The binder covers a mixed surface on a conjugal transfer protein from Nocardioides albidus: one face of a helix, neighboring hydrophobic strand residues, and a loop rich in acidic side chains. The binder is a nanobody, whose three binding loops are called CDR1, CDR2 and CDR3.

Target sequence: MARHPATPTHLSDMQSRHMRITMKRRAWEAIRSEVAAAPDDLETGGILLGKDTNGGVTISVAGDPGPNAVHEPTRFLRDLNHAQRVAAAGWEHDQSVWVGEWHTHPRSNPVPSPIDIDSYLRHLADDELEFDCFISIIVSPSYEPAVAACWVVTRDAATLTPLTIESDTA

Starting binder sequence: QVQLVESGGGLVQAGGSLRLSCAASRSIKGLNRLGWYRQAPGKQRELVADISSRGRTNYADSVKGRFTIARDNAKNTAYLQMNSLKPEDTAVYYCNARLRMPDGYDLWGQGTQVTVSS

Structure prediction before any mutation:
């Protein structure tokens, strides 16, 4: 598995990137609310919507899982119809598009699993989607306080990237 | 709400050319694919050509070498140049745009008639 994400967490990889990932406060609060409501031992999550901004991406929506999502201890499978409704609403509102996903690791660190990486690589390989990168935000709620990590995933690497939370005024 | 408006259709003799335009009411930078479909009377709608946000093109076999698709993101417009037209190209041509989201989301224009007389 030459593309395993643990390999690209070298500090120089992070320092060489200019990607800035910011998130509107409302989107962050949506994540926090879902994490607080979820069973302690099952994954939850949703899609992320946003737009390219100067040298990065601004995330404006973190979707909830929807009623038909599959929640397992080590896997989250989103409710596709619900995710589509969330994405359509975002586009109608401010032309936000699908930029990534978030989910929890209830009993492990906030590092993408092999299953996570396989999913991201399928999206990156899908010519219809045209991702330059895929954003993965993983929350580990068992830490005190809970820990979130933001990963910028390309075909070559999963890079740990700072996440900035900003005002929800716009 | 985003709208797609086609123009450039009409009546043309076989061997002639037409250029279809599809103008979007809003920015098309977030649209994965822009394309043209056509539907002749009594037939199903079929893909004619599409172009990705990065310029990759795909054409139906029946139009390869005769039709060219292009997009101009700055003008929010897609174009279909149709050369060497044949009577079998007669159809209503629809502009289509697809948003980047799980399993896609399509926007459709109202259609423009192309009639090729022999």
């Amino acid at each position: 598995m030459a593309r395993h994400p643990a390999t690209p967490t070298h500090l120089s990889d992070m320092q060489s990137r200019h990607m800035r990932i910011t998130m509107k406060r409302r989107a962050w609060e949506a994540i926090r609310s879902e994490v607080a409501a979820a069973p302690d031992d099952l994954e939850t999550g949703g899609i992320l919507l946003g737009k390219d901004t100067n040298g990065g991406v601004t995330i404006s929506v973190a979707g909830d899982p929807g009623p038909n999502a599959v929640h397992e201890p080590t896997r989250f499978l989103r409710d596709l119809n619900h995710a589509q409704r969330v994405a359509a609403a975002g586009w109608e509102h401010d032309q936000s598009v699908w930029v990534g996903e978030w989910h929890t690791h209830p009993r492990s660190n906030p590092v993408p699993s092999p299953i996570d990486i396989d999913s991201y690589l399928r999206h990156l390989a899908d010519d219809e989607l045209e991702f330059d990168c895929f954003i993965s935000i993983i929350v580990s709620p068992s830490y005190e306080p809970a820990v979130a990590a933001c990963w910028v995933v390309t075909r070559d690497a999963a890079t740990l990237t700072p996440l900035t939370i900003e005002s929800d005024t716009a | 709400q985003v709208q797609l408006v086609e123009s450039g259709g009409g009546l043309v003799q076989a061997g002639g050319s037409l250029r279809l335009s599809c103008a979007a009411s809003r920015s098309i930078k977030g649209l994965n694919r822009l394309g043209w479909y056509r539907q002749a009377p009594g037939k199903q709608r079929e893909l004619v050509a599409d172009i990705s946000s990065r310029g990759r093109t795909n054409y139906a076999d029946s139009v390869k070498g005769r039709f060219t698709i292009a997009r101009d993101n700055a003008k929010n417009t897609a174009y279909l140049q149709m050369n060497s037209l044949k009577p079998e190209d007669t159809a209503v041509y629809y502009c289509n745009a697809r948003l980047r989201m799980p399993d896609g989301y399509d926007l459709w224009g109202q259609g423009t008639q192309v009639t090729v007389s022999s």

All structures and binding outcomes described here are computed, not measured. Residues are numbered sequentially along each chain, rather than by an antibody scheme. Each trial is made from, and compared with, the best design so far, called the baseline. The first baseline is the starting design, which has no reliably predicted position on the target.

## Trial 1: P102F

P102F, in the binder's CDR3, lowers predicted affinity. It exchanges a compact ring that restrains the backbone for a large aromatic side chain. Neither design docks reliably, so contacts cannot explain the loss.

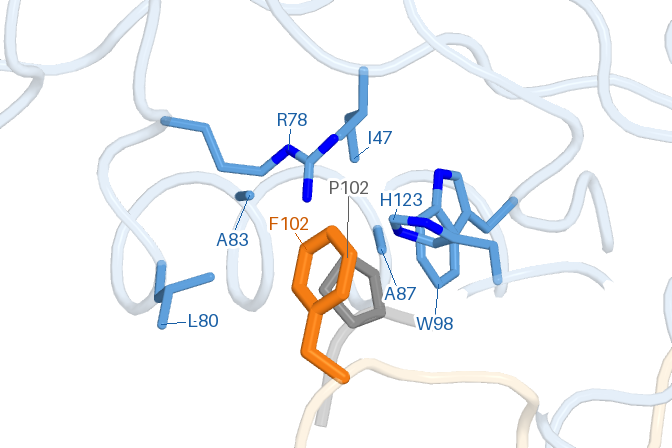
P102F, with the old side chain in gray, the new one in orange and target residues, including Ile47, Leu80 and Trp98, in blue. Throughout, dashed lines are the polar contacts of just the one model drawn; the description keeps to bonds found in a majority of the models.

## Trial 2: L31F and S53G

With L31F in CDR1 and S53G in CDR2, the design ranks about the same. One mutation enlarges a hydrophobic side chain and the other removes a small polar one. The binder's placement remains uncertain, and the pair is not kept.

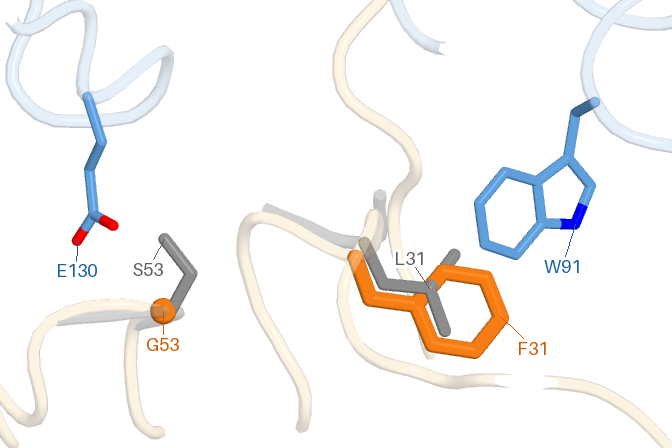
L31F and S53G with target Trp91 and Glu130, the old binder overlaid on the new pose.

## Trial 3: S53A

S53A leaves computed binding essentially unchanged. Removing the hydroxyl from this CDR2 serine, leaving a methyl group, yields no dependable binding geometry, and the baseline stands.

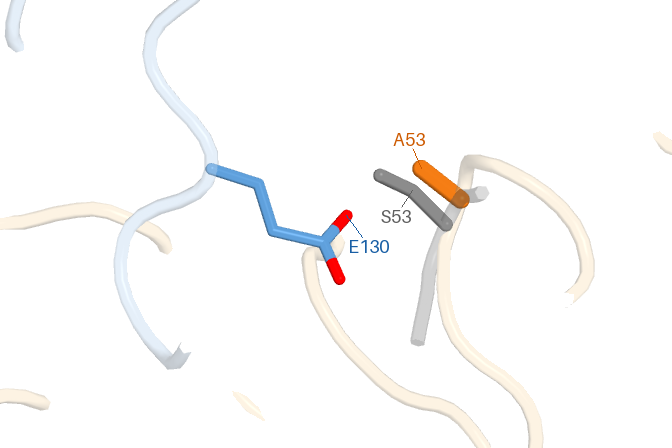
S53A shown with target Glu130.

## Trial 4: R100K and Y105T

The CDR3 pair R100K and Y105T is expected neither to help nor to hurt. Lysine preserves the positive charge, while threonine keeps a hydroxyl but gives up the aromatic ring. Without a settled interface, the tie says little about either position, and neither mutation is retained.

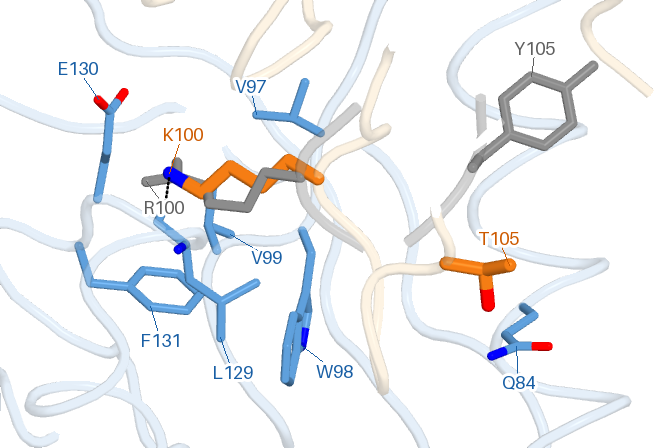
R100K and Y105T with target residues including Gln84, Trp98 and Leu129.

## Trial 5: R100I

R100I ranks worse than the baseline. Unlike lysine, isoleucine removes both the charge and the side-chain hydrogen-bond donors from this CDR3 position. That may account for the difference, but the docking is too uncertain to tell.

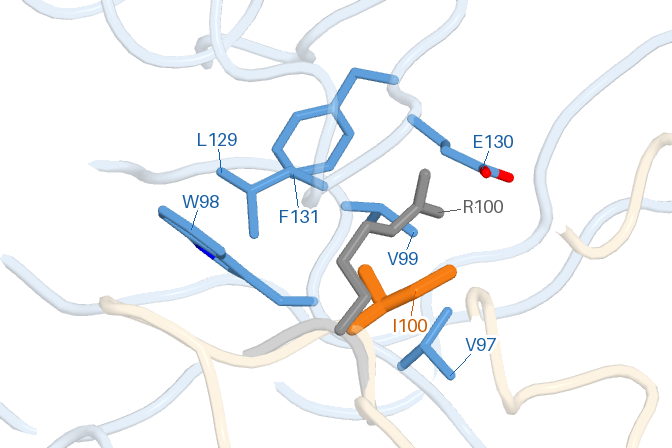
R100I with target residues including Trp98, Leu129, Glu130 and Phe131.

## Trial 6: P102L

Under P102L, predicted affinity holds about level. Leucine frees the CDR3 backbone from the proline ring and adds hydrophobic bulk, but the binder still has no clear placement. The starting design remains the baseline.

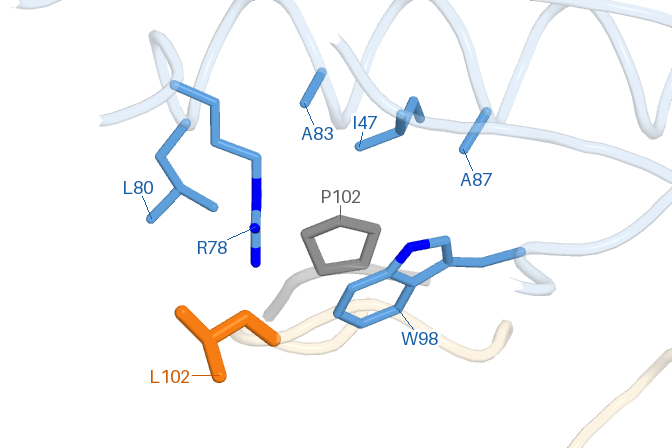
P102L with target residues including Ile47, Leu80, Ala83 and Trp98.

## Trial 7: S53G

S53G on its own raises predicted affinity and is carried forward. The binder now takes a defined position, with its Gly53 grazing Glu130 in the target's acidic loop. So light a contact hardly explains the gain. Since alanine made no difference here, glycine may allow a backbone shape or a close approach that even a methyl group hinders. The comparison with trial 2 suggests that L31F offset this benefit.

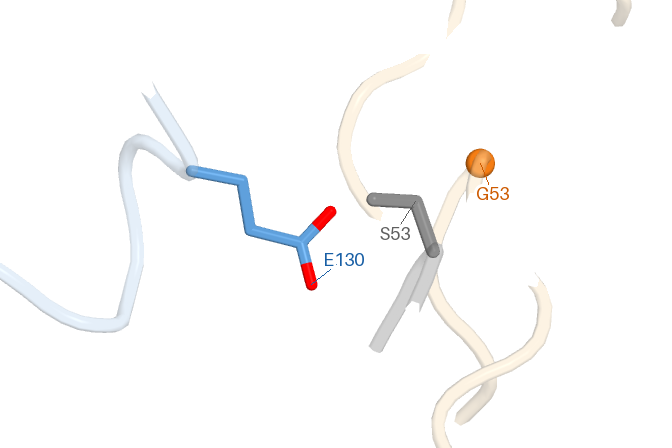
S53G beside target Glu130.

## Trial 8: R56G and P102I

Combining R56G in CDR2 with P102I in CDR3 sends computed binding sharply down. In the baseline, binder Arg56 only brushes target Glu130, whereas binder Pro102 rests against target Trp98 and hydrogen-bonds through its backbone to target Gln84. The mutant can no longer be placed with confidence. The proline's closer involvement makes its loss a plausible cause, but the two effects are not separated.

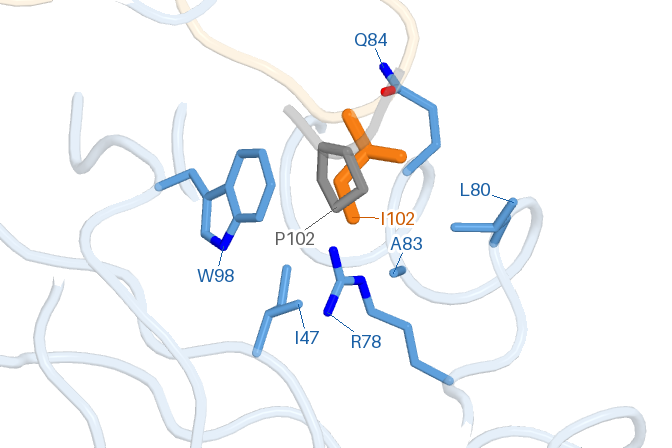
P102I with target residues including Ile47, Gln84 and Trp98.

## Trial 9: P102L

P102L, now made in the Gly53 background, is expected to hurt. The defined docking disappears, so the proline's contacts with target Gln84 and Trp98 have no reliable counterpart. The same mutation was neutral in trial 6, perhaps because there was then no settled interface to disturb. The binder keeps Pro102.

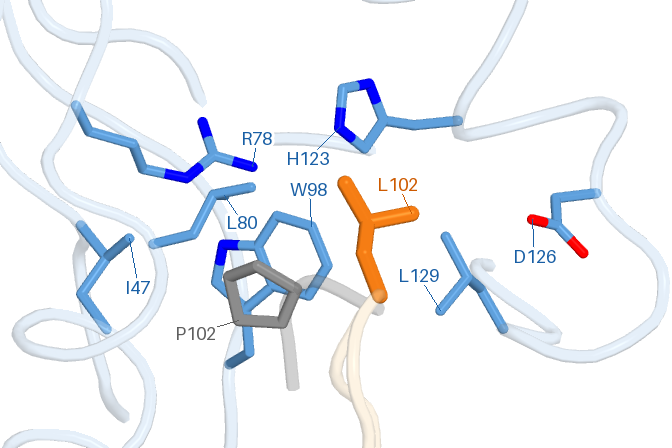
P102L with target residues including Leu80, Trp98 and Leu129.

## Trial 10: M101A and D103N

The design carrying M101A and D103N, both in CDR3, is expected to be a much stronger binder and becomes the baseline. Binder Met101 lay against Gln84, Ala87 and Ala88 of the target helix, while alanine only skims target Ala87, Trp98 and Leu129. Binder Asn103 keeps the aspartate's packing against target Leu80 and adds a hydrogen bond from its backbone to target Gln84.

Between them, binder Pro102 gives up its own bond to that glutamine and settles against target Ile47 and Ala83. Elsewhere, binder Asn32 loses its packing against target Leu129. A smaller side chain may let CDR3 seat more deeply, and removing a negative charge may suit an acidic surface, but neither mutation can be credited alone.

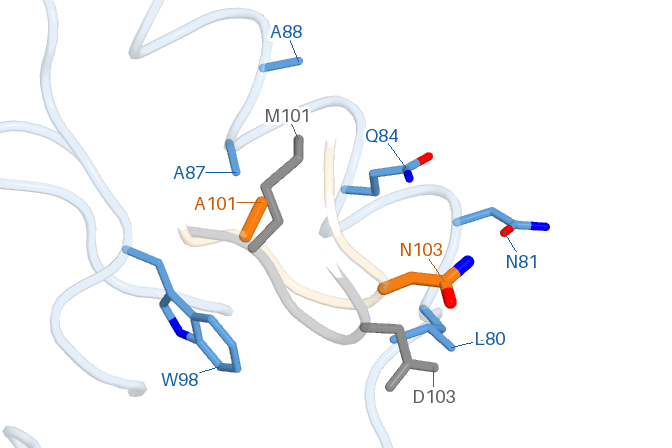
M101A and D103N with target residues including Leu80, Gln84, Ala87 and Trp98.

## Trial 11: R33K and G104T

With R33K in CDR1 and G104T in CDR3, predicted affinity falls. Lysine preserves the arginine's salt bridge to target Glu128. Threonine, however, makes only glancing contact with target Gln84, to which the glycine backbone was hydrogen-bonded. Binder Asn103 also loses its backbone bond to that glutamine, although binder Tyr105 gains packing there.

Further away, binder Arg26 loses a hydrogen bond to the backbone of target Glu92, and binder Arg56 a salt bridge to target Glu130. A branched side chain may distort CDR3, though the lysine could share the blame.

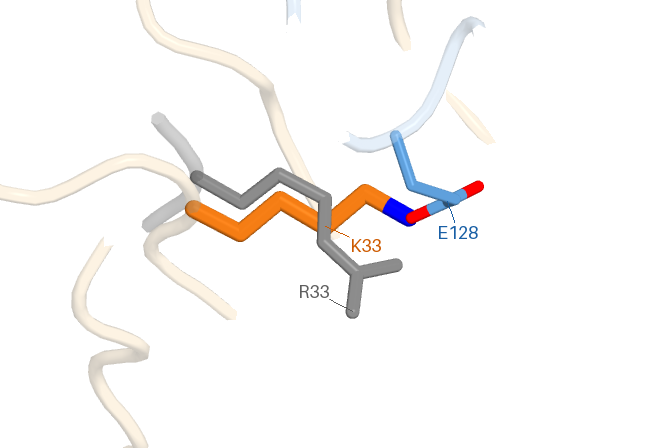
R33K beside target Glu128.

## Trial 12: R33K and N103Y

Paired with N103Y in CDR3, R33K gives a design that ranks worse. The salt bridge to target Glu128 again survives, and tyrosine still leans on target Leu80. The backbone bond to target Gln84 shifts from binder position 103 to Pro102, and binder Leu107 comes away from target Trp91. The bulky ring may displace the loop, but its effect is not isolated. Both mutations are dropped.

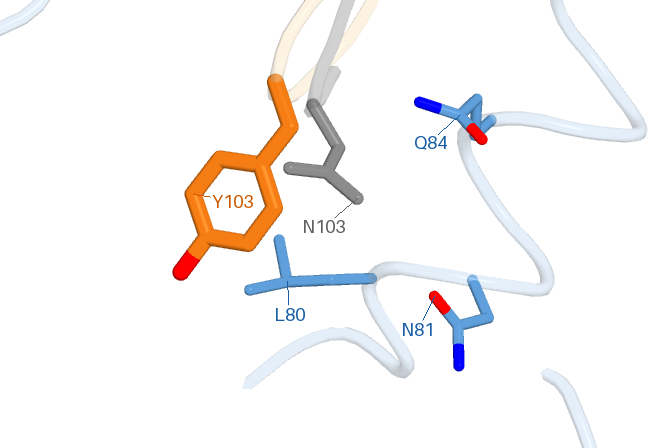
N103Y with target Leu80, Asn81 and Gln84.

## Trial 13: N32T

N32T, in CDR1, takes computed binding up and joins the baseline. The asparagine hydrogen-bonded to the target backbone at Glu128 and Leu129. Threonine keeps the first of these bonds and packs against target Glu130, while Val2 in the binder's framework gains contact with target Glu92. With both a hydroxyl and a methyl group, threonine may fit this loop snugly enough to outweigh the lost bond.

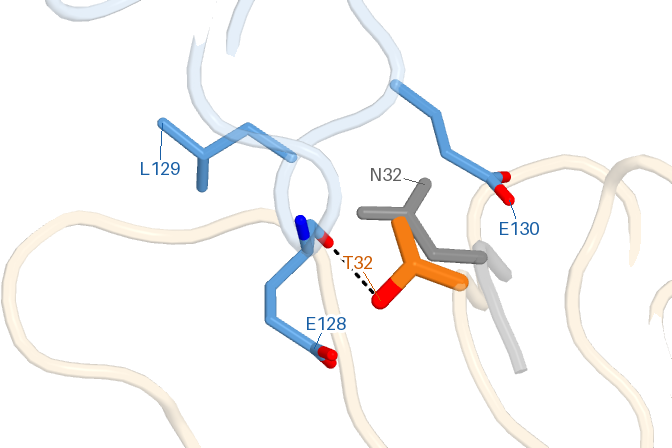
N32T with target Glu128, Leu129 and Glu130.

## Trial 14: K29R

K29R makes no appreciable difference to predicted affinity and is not adopted. Neither side chain keeps a lasting contact with the target, so this CDR1 exchange, which preserves charge, probably has little to act on.

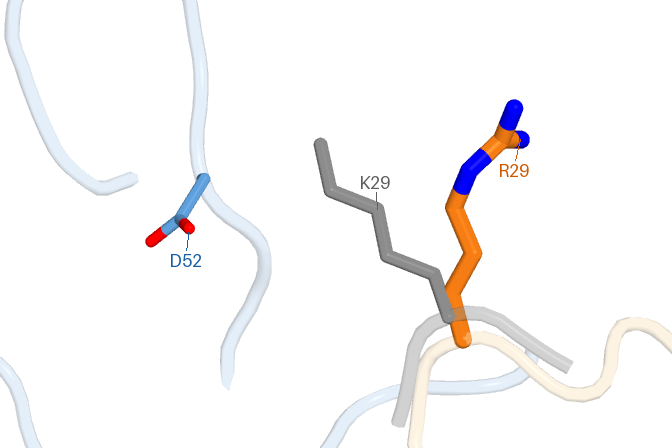
K29R shown with target Asp52.

## Trial 15: G104R

G104R is expected to make a weaker binder. As with threonine at this CDR3 position, the backbone hydrogen bond to target Gln84 gives way to a marginal contact. Binder Thr32 also loses its packing against target Glu130. A new backbone bond from binder Val2 to target Glu92 and a salt bridge from binder Arg98 to target Glu128 do not compensate. Two dissimilar replacements break the same bond, which suggests that the loop needs glycine's small size or flexibility.

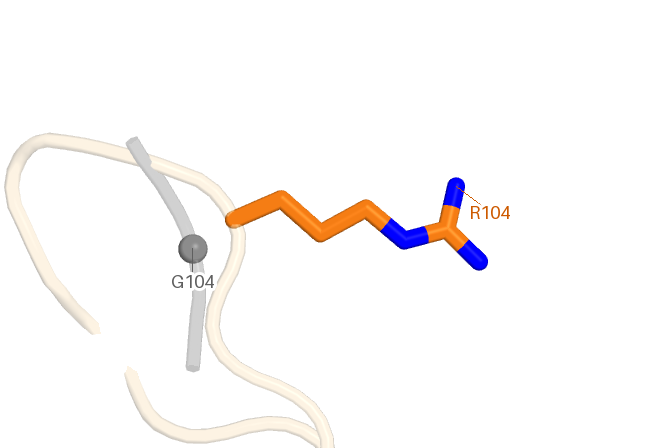
G104R, with no target residue near enough to be drawn.

## Trial 16: R100F

After R100F, predicted affinity falls steeply. Binder Arg100 hydrogen-bonds to the target backbone at Trp98, Leu129 and Glu130, and lies against target Trp98, Leu129 and Phe131. Phenylalanine retains the packing with the last two, but its ring cannot supply those bonds.

The disruption reaches the other loops: binder Thr32 loses its hold on target Glu128 and Glu130, and binder Arg54 its backbone bond to target Glu130. Binder Leu99 gains only some packing against target Ala88. Despite its hydrophobic lining, this site appears to need a long side chain that donates hydrogen bonds, consistent with the earlier lysine and isoleucine results.

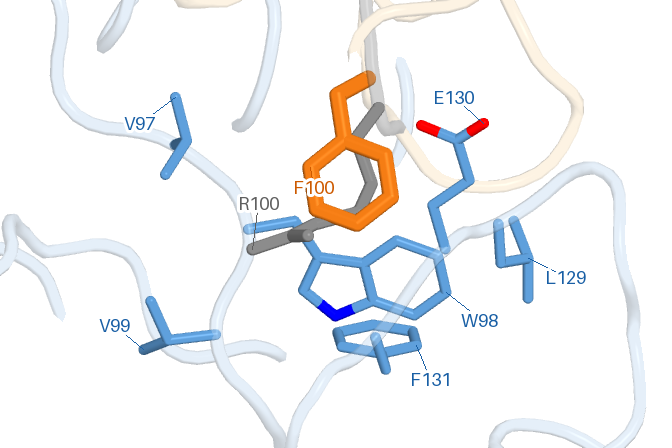
R100F with target residues including Trp98, Leu129, Glu130 and Phe131.

## Trial 17: L99Q

L99Q, in CDR3, brings computed binding down. Both leucine and glutamine sit against target Trp91, so the contacts alone do not explain the result. A polar amide is probably a poorer partner for the indole ring, and costs more to remove from water.

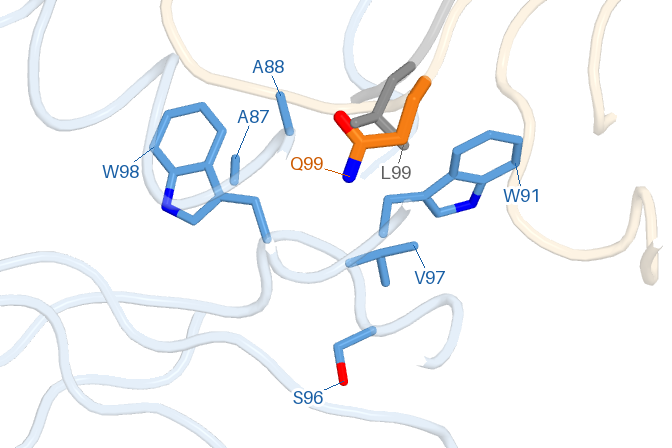
L99Q with target residues including Ala88, Trp91 and Trp98.

## Trial 18: R33T

The CDR1 mutation R33T ranks level with the baseline and is not kept. Threonine gives up the salt bridge to target Glu128 and only just reaches target Glu130, which loses hydrogen bonds from binder Ser52 and the backbone of binder Arg54. Binder Arg98 now pairs with target Glu128, which may make up for these losses.

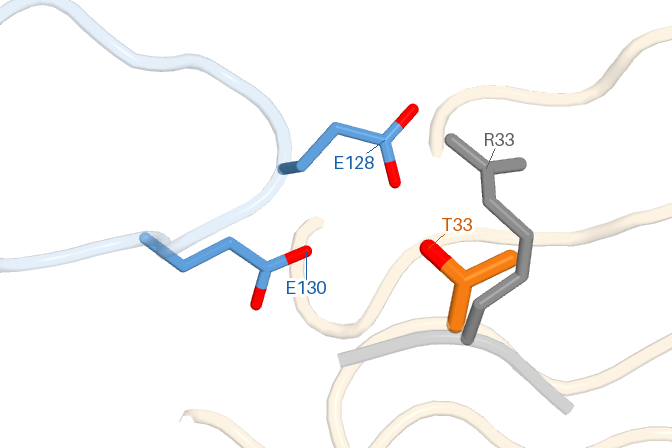
R33T with target Glu128 and Glu130.

## The final design

The best design overall is that of trial 13, carrying N32T, S53G, M101A and D103N. It ranks far better than the start, and its interface is predicted with moderate confidence.

Final binder sequence: QVQLVESGGGLVQAGGSLRLSCAASRSIKGLTRLGWYRQAPGKQRELVADISGRGRTNYADSVKGRFTIARDNAKNTAYLQMNSLKPEDTAVYYCNARLRAPNGYDLWGQGTQVTVSS

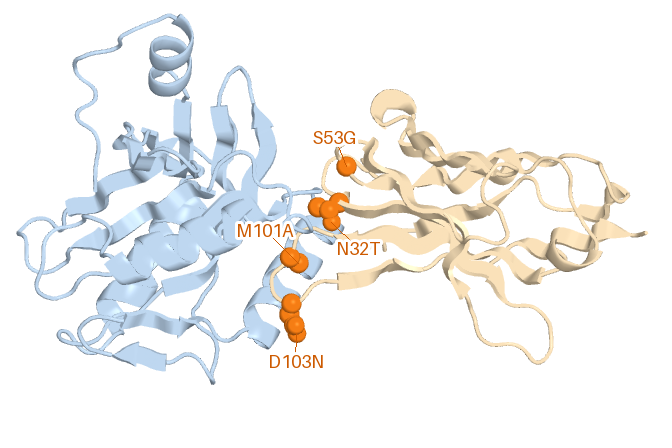
The final complex, with the target in pale blue, the binder in pale orange and the side chains that differ from the start as orange spheres.

## What this target wants from a binder

The predictions favor a CDR3 anchored by Arg100, whose long side chain packs among hydrophobic target residues while bonding to their backbone. Beside it, binder Pro102 fits against target Ile47, Ala83 and Trp98. Small Ala101 and neutral Asn103 are favored as a pair, and the binder's backbone at Asn103 and Gly104 engages target Gln84.

On the helix, target Trp91 appears to prefer hydrophobic partners, supplied by binder Val2, Leu31, Leu99 and Leu107. Binder Tyr105 lies along the same helix and hydrogen-bonds to target Glu92, though it was never varied alone.

At the acidic loop, the predictions favor compact residues, Thr32 and Gly53, on the binder. Binder Ser52 and Arg54, both untested, hydrogen-bond to target Glu130, and the arginine also forms a salt bridge with target Asp132. The bridge from binder Arg33 to target Glu128 looks replaceable, at least when another arginine can take over.

The predictions disfavor hydrophobic replacements for binder Arg100, bulkier residues in place of its Pro102, a side chain at its position 104, and a polar amide in place of its Leu99.